Engineering a nanobody against a DUF427 protein

The target is the DUF427 domain-containing protein from Goekera deserti.

Target sequence: MTTARWNGTVIAESDDIVTVEGNAYFPRESVVGDVLRPSATTSHCPWKGEASYFSLEVDGKTNTDAVWTYDAPKDAAAEITGRLAFWKGVEVS

Starting nanobody, numbered sequentially along its chain: QVQLVESGGGLVQAGGSLRLSCAASGSVSTPYARGWYRQAPGKQRELVAAINSNYYAVYADSVKGRFTLSRDNAKNTVYLQMNSLKPEDTAVYYCNVRAYYSYWGQGTQVTVSS

Structure prediction before any mutation:
């Protein structure tokens, strides 16, 4: 069981993790509670494609763009399609 | 295990520039998210700049337009170019690598005199 926490609050938990570049990718359905907020931010990775971002909102605090996903990755990254990865102080254990 | 070595700190006059370097070694696979934090005496450690494995970089509002984060994956090194330095930038700067856990360097002192 792999768990993602931010400020001590569990935000995702799953046994079904794909690890790429040291980032744990969680199934979208593994998110705990209504913590994701839309973001217009995108970024481009040469081999994975275009990442989209969400912000986290937990207990009235916001972590802007702390979550990313690849909805339509390039073929080499197909295994992470639709999964969520976390950064900016989110702990995975 | 990950070992981080910061360099490039020092004393500089206000308006000056410094370039910090952080070389990572050990079991670090590129391109883990990397960044810089700083801590002034009596204050909490704060994020200065970070770049993730998707090549997206974020900056603290107080340093936007003055500081630039870059990475050299072949050397497993990140750089922080600090321009237009102010006395308020005086702090110990810590390199950070985010993998499963966060790894921290020992810190490098930056002192900006008026």
């Amino acid at each position: 069981m792999t768990t993602a926490r931010w400020n001590g609050t569990v935000i995702a938990e799953s046994d079904d993790i794909v690890t790429v570049e040291g980032n744990a990718y969680f199934p979208r359905e593994s998110v705990v509670g209504d913590v994701l907020r839309p973001s217009a931010t995108t970024s481009h990775c040469p081999w994975k494609g275009e990442a989209s971002y969400f912000s986290l909102e937990v207990d009235g605090k916001t972590n802007t763009d702390a979550v990313w996903t690849y909805d339509a990755p390039k073929d080499a990254a197909a295994e992470i399609t639709g999964r969520l990865a976390f950064w900016k102080g989110v702990e995975v254990s | 295990q990950v070992q981080l070595v910061e360099s490039g700190g020092g004393l500089v006059q206000a308006g000056g520039s410094l370039r910090l370097s952080c070389a990572a070694s050990g079991s670090v696979s590129t391109p883990y998210a990397r960044g810089w934090y700083r801590q002034a005496p009596g204050k909490q450690r704060e994020l200065v700049a970070a770049i993730n494995s998707n090549y997206y970089a974020v900056y603290a509002d107080s340093v936007k337009g003055r500081f630039t984060l870059s990475r050299d994956n072949a050397k497993n090194t990140v750089y922080l170019q600090m321009n237009s330095l102010k006395p308020e930038d005086t702090a110990v700067y810590y390199c950070n690598v985010r993998a499963y856990y966060s790894y921290w360097g020992q810190g490098t002192q930056v002192t900006v005199s008026s």

All structures and effects on binding described here come from computed models of the complex, not from measurements.

With N to Y at position 54, the binder is predicted to bind far less tightly. N54, in the CDR2 loop, hydrogen bonds to the target's K48, Y53 and Y70, makes a backbone hydrogen bond with S43, and lies against A51, W68 and Y70. With tyrosine, the model finds no reliable binding position. The ring is probably too large for this closely fitted polar site.

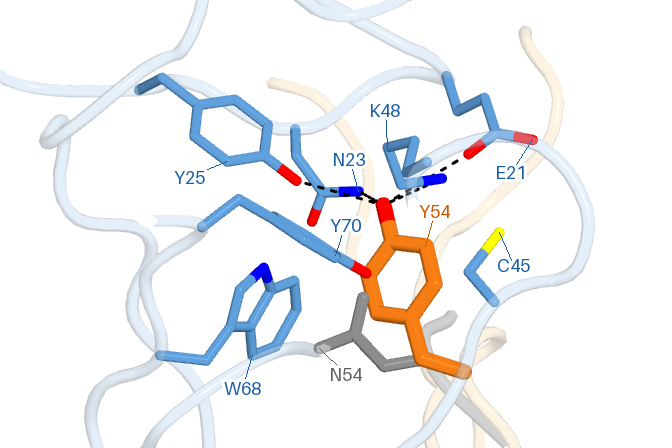
N to Y at position 54, with the old side chain gray, the new one orange, and target E21, N23, Y25, C45, K48, W68 and Y70 blue. Only one of the repeated predictions is pictured each time, with dashes for its possible hydrogen bonds; the text follows the consensus of the predictions, so the two can differ.

As a variant of the starting design, N to I at position 52 is a far weaker predicted binder. N52, also in CDR2, hydrogen bonds to target Y53 and rests against W68 and W87. The variant's placement is uncertain, perhaps because an isoleucine side chain cannot supply that bond.

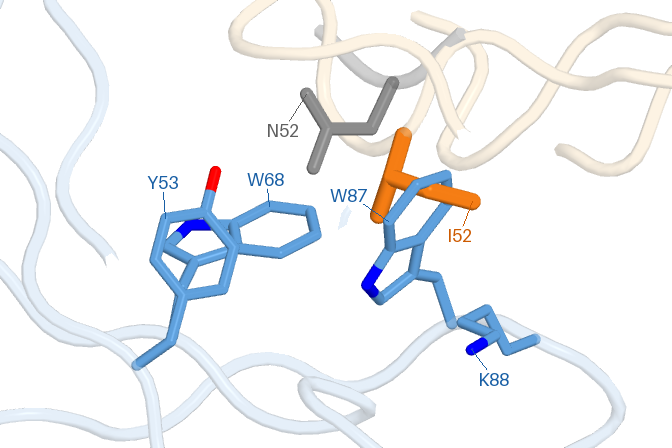
N to I at position 52, overlaid on the earlier complex beside target Y53, W68, W87 and K88.

Should the binder carry Y to R at position 55, its affinity is expected to fall sharply. Y55 in CDR2 covers target C45 and P46, whereas the arginine variant has no dependable fit. This nonpolar patch likely suits a ring better than a flexible, charged chain.

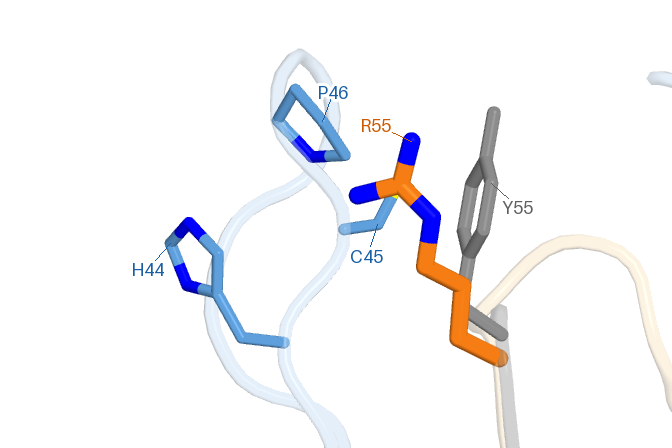
Y to R at position 55, overlaid on the earlier complex beside target H44, C45 and P46.

Computed for Y to T at position 56: much weaker binding. This CDR2 tyrosine lies against target T41, Y53, D65 and W87 and hydrogen bonds to D65. Threonine is presumably too short to span them, and no convincing complex emerges.

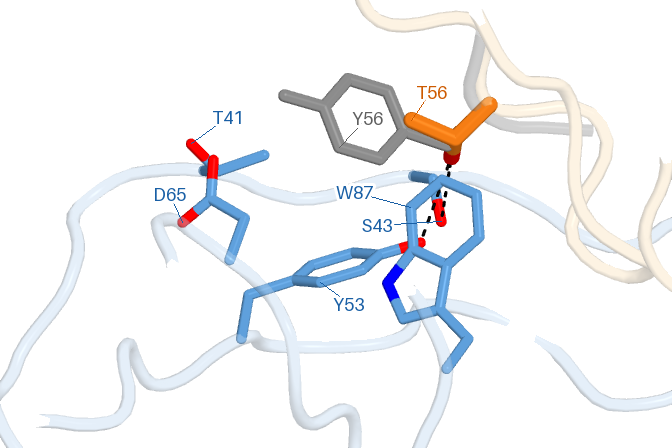
Y to T at position 56, with target T41, S43, Y53, D65 and W87.

Introducing S to F at position 29 is predicted to raise binding. Neither side chain keeps contact with the target from this CDR1 position, so the contacts do not explain the gain. The change is kept, giving a new best design so far.

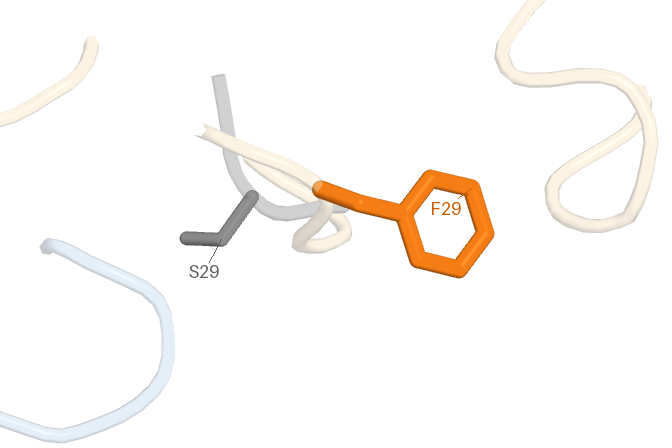
S to F at position 29, with no target residue near enough to draw.

With A to T at position 57 and Y to R at position 101, the binder is modelled as binding more tightly. Position 57 in CDR2 has no lasting target contact before or after. In CDR3, Y101 has none either, while R101 just grazes target V92 and S93. Such light contact explains little, and neither change can be credited alone. Both are carried forward.

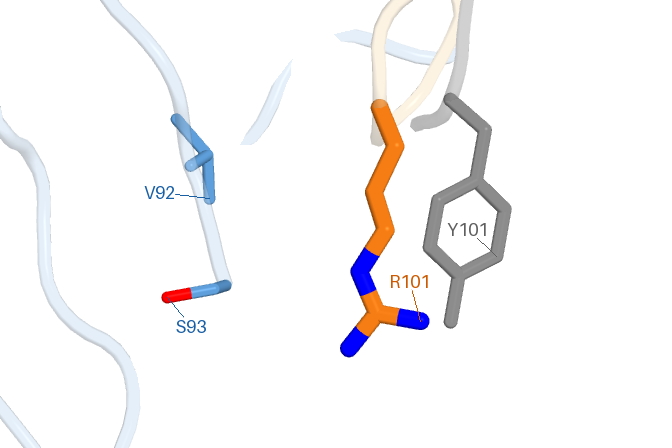
Y to R at position 101, with target V92 and S93.

As a variant of the best design so far, Y to L at position 32 is a weaker predicted binder. Y32 in CDR1 rests on the target loop at E21 and G22, which leucine hardly reaches. A flat ring probably covers the exposed backbone around glycine better, and the tyrosine stays.

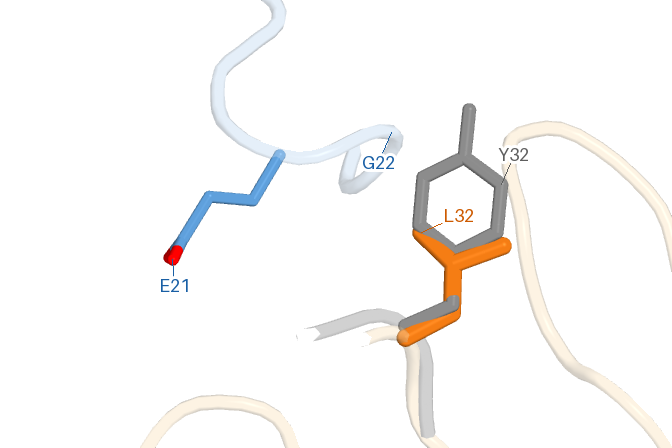
Y to L at position 32, with target E21 and G22.

Should the binder carry Y to V at position 56, its predicted affinity will fall. Tyrosine here contacts target T41, S43, Y53, D65 and W87, but valine retains only W87. The binder's N54 also loses its backbone bond with target S43 and its contact with A51, and binder Y55 leaves target C45. This suggests that Y56 helps seat its neighbours.

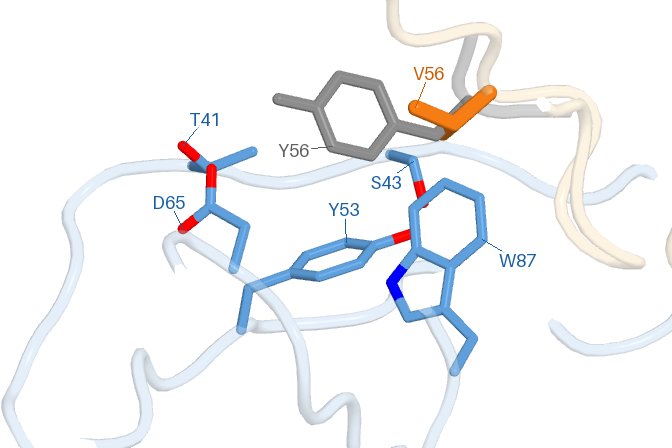
Y to V at position 56, with target T41, S43, Y53, D65 and W87.

Computed for S to E at position 53: weaker binding. In this CDR2 position, both residues touch target E21, hydrogen bond to N23 and make a backbone hydrogen bond with K48, so the contacts leave the loss unexplained. Extra bulk or repulsion from target E21 may contribute.

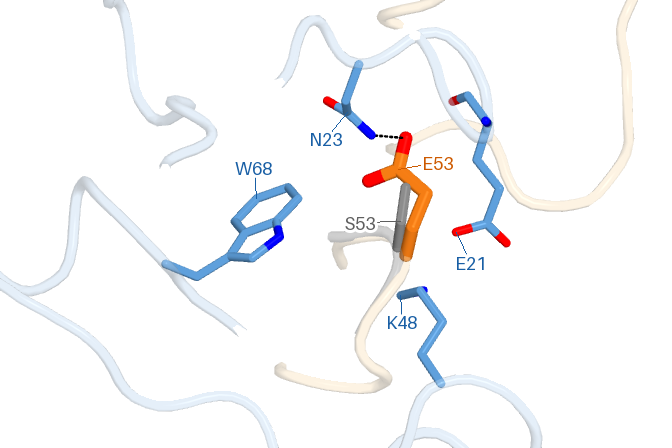
S to E at position 53, with target E21, N23, K48 and W68.

Introducing S to R at position 53 is expected to lower binding greatly. Although arginine could complement the charge of target E21, this step yields no reliable complex. Long side chains of either charge fare worse than serine, which points to size as the likelier constraint.

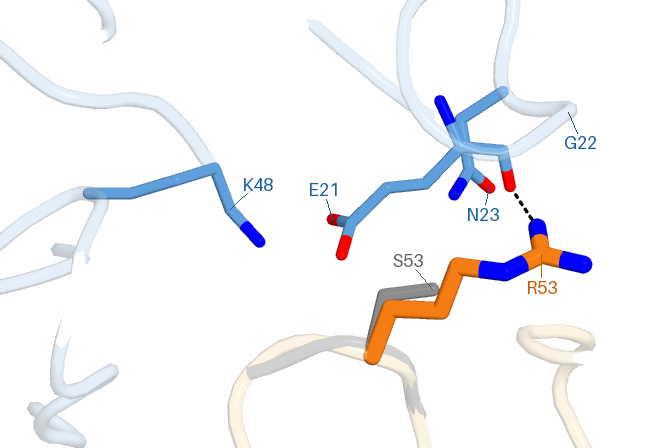
S to R at position 53, with target E21, G22, N23 and K48.

With A to V at position 99 and Y to S at position 100, the binder is predicted to bind less tightly. In CDR3, position 99 only brushes target G22 either way. Y100 hydrogen bonds to target T2, pairs backbone to backbone with G22 and lies against A24 and V92, while serine keeps just a faint touch on V92. Losing the ring is the likelier cause, though the step does not isolate it.

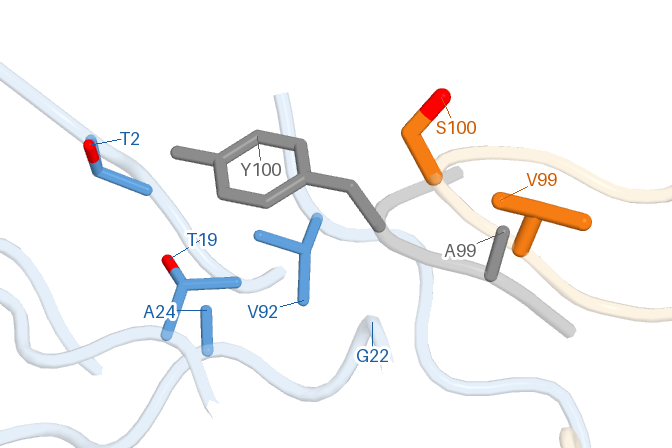
A to V at position 99 and Y to S at position 100, with target T2, T19, G22, A24 and V92.

As a variant of the best design so far, A to V at position 33 is a far stronger predicted binder. A33 in CDR1 scarcely reaches target W87, whereas valine sits against both W68 and W87. Binder T30 gains contact with target E21, and binder A50 with W87, although Y56 and Y100 lose their packing against target S43 and V92, respectively. The two added methyl groups probably fill a hydrophobic gap beside the tryptophans. The change is kept.

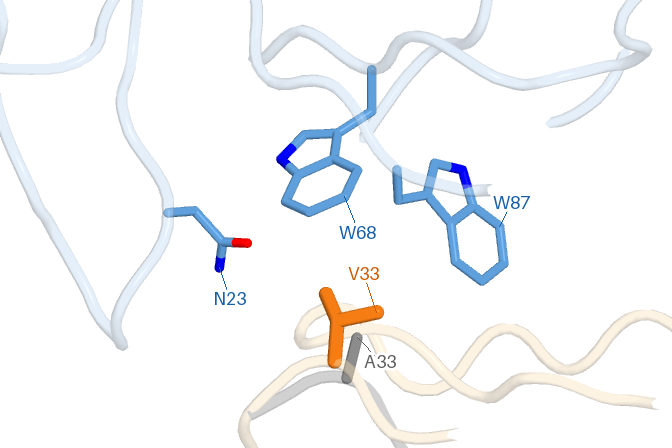
A to V at position 33, with target N23, W68 and W87.

Should the binder carry Y to W at position 56 and S to P at position 102, its affinity is expected to fall. Tryptophan keeps target T41, Y53 and W87 and adds S43, but gives up the hydrogen bond to D65. Proline removes the bond from S102 in CDR3 to target E91. Backbone bonds from binder N54 to target S43 and from binder Y100 to target G22 also vanish. Either change could be responsible.

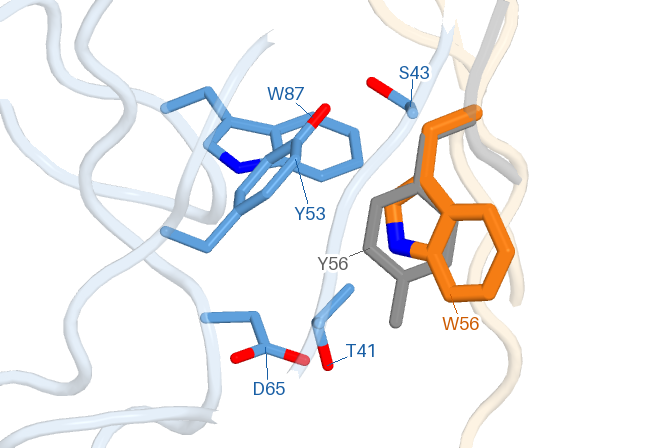
Y to W at position 56, with target T41, S43, Y53, D65 and W87.

Computed for N to L at position 54 with Y to P at position 56: much weaker binding. The model cannot place this variant reliably. Leucine lacks asparagine's hydrogen-bonding amide, while proline removes the aromatic ring and constrains the backbone, so both plausibly disturb CDR2.

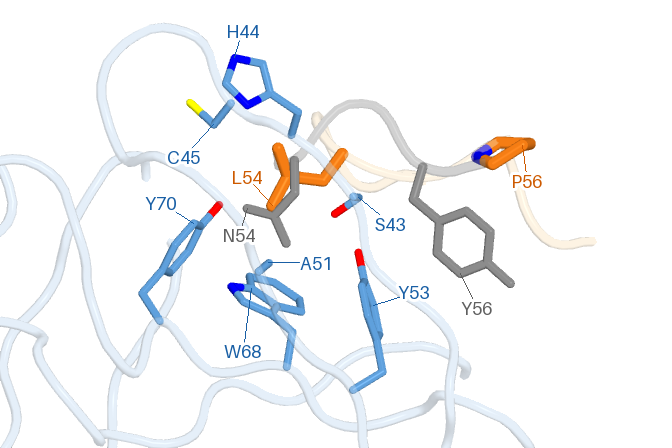
N to L at position 54 and Y to P at position 56, with target S43, H44, C45, A51, Y53, W68 and Y70.

Introducing Y to R at position 55, now into the best design so far, is predicted to lower binding steeply. Once more, packing against target C45 and P46 gives way to an uncertain placement. The gains elsewhere do not appear to make this ring dispensable.

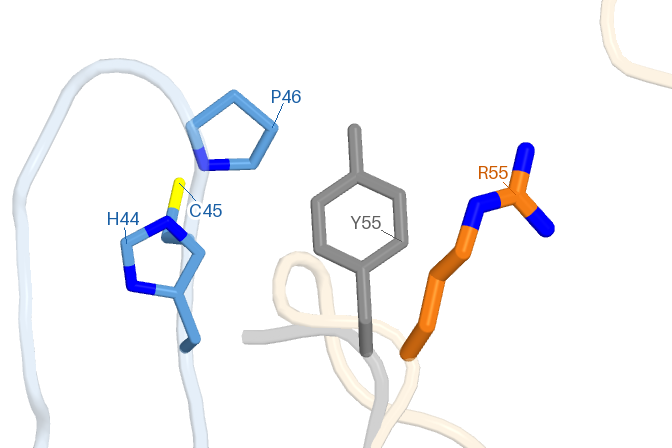
Y to R at position 55, superimposed on the earlier complex with target H44, C45 and P46.

With S to R at position 53, also retried in this background, the binder is modelled as binding far less tightly. Arginine forms a salt bridge with target E21 and keeps the backbone bond with K48, but loses serine's bond to N23. Binder T30, V33 and A50 lose contact with target E21, W68 and W87, respectively. Making room for the long side chain seems to cost more than the salt bridge returns.

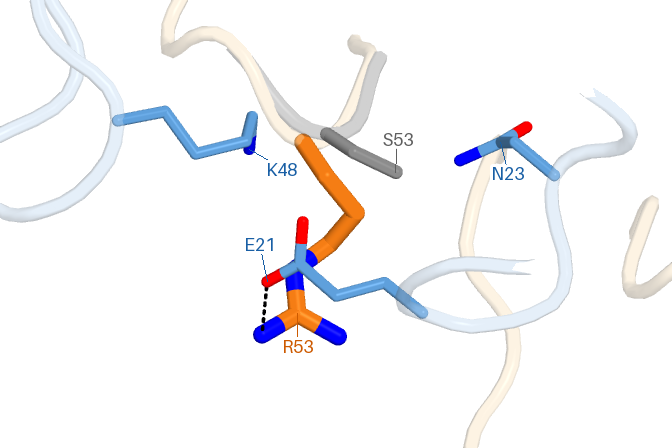
S to R at position 53, with target E21, N23 and K48.

As a variant of the best design so far, A to K at position 50 is a far weaker predicted binder. A50 in CDR2 fits against target W87, and with lysine no trustworthy complex is found. Crowding of the tryptophan and repulsion from nearby target K88 are both plausible reasons.

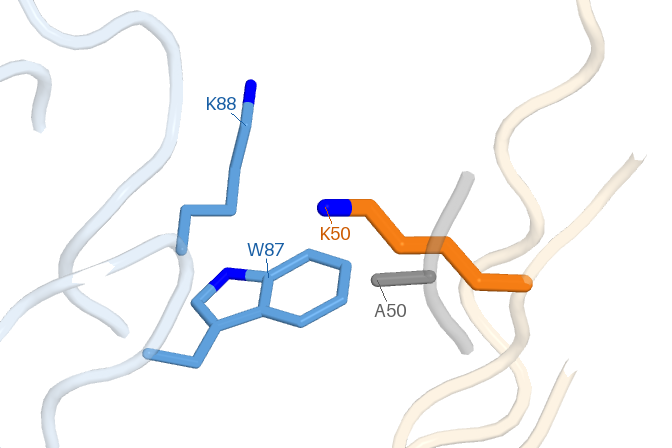
A to K at position 50, with target W87 and K88.

Should the binder carry Y to D at position 55, its predicted affinity will drop sharply. Where tyrosine covers target C45 and P46, aspartate only skims H44 and P46. As with arginine, a charged group seems a poor substitute for a ring on this patch.

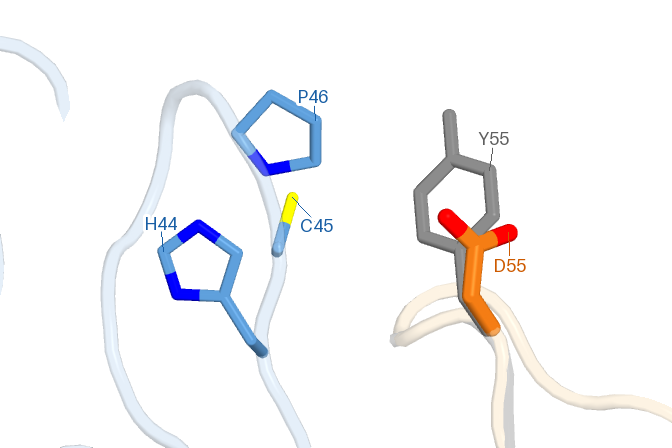
Y to D at position 55, with target H44, C45 and P46.

The best design overall carries S to F at position 29, A to V at 33, A to T at 57 and Y to R at 101. Its interface is modelled with confidence, and its predicted binding is far stronger than that of the starting design.

Final sequence: QVQLVESGGGLVQAGGSLRLSCAASGSVFTPYVRGWYRQAPGKQRELVAAINSNYYTVYADSVKGRFTLSRDNAKNTVYLQMNSLKPEDTAVYYCNVRAYRSYWGQGTQVTVSS

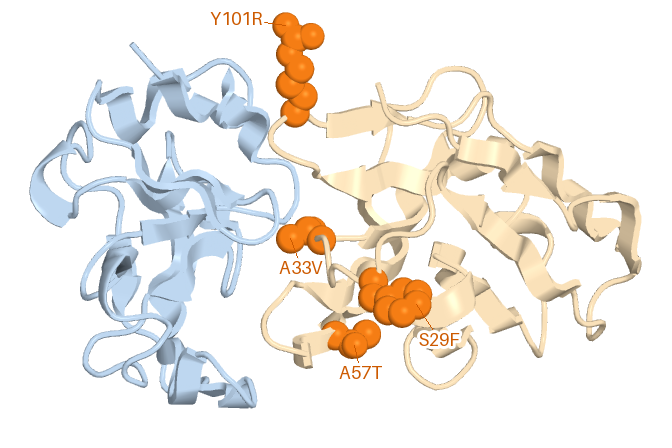
The final complex, with the target pale blue, the binder pale orange and the changed side chains as orange spheres.

For this target, the predictions favor a binder anchored by CDR2, with small residues at 50 and 53, hydrogen-bonding asparagines at 52 and 54, and tyrosines at 55 and 56. In CDR1 they favor a ring at 32 and a compact hydrophobic valine at 33, against target W68 and W87. In CDR3, R98 bonds to the target backbone at F86 and V90, and Y100 and S102 seem worth keeping, although each is changed only as part of a pair. F29 and the pairing of T57 with R101 are favored for reasons the contacts do not reveal. The changes to avoid are long, charged side chains at 50 or 53, charges in place of the ring at 55, smaller replacements for the contacting tyrosines, and trading the hydrogen bonds of CDR2 for hydrophobic bulk.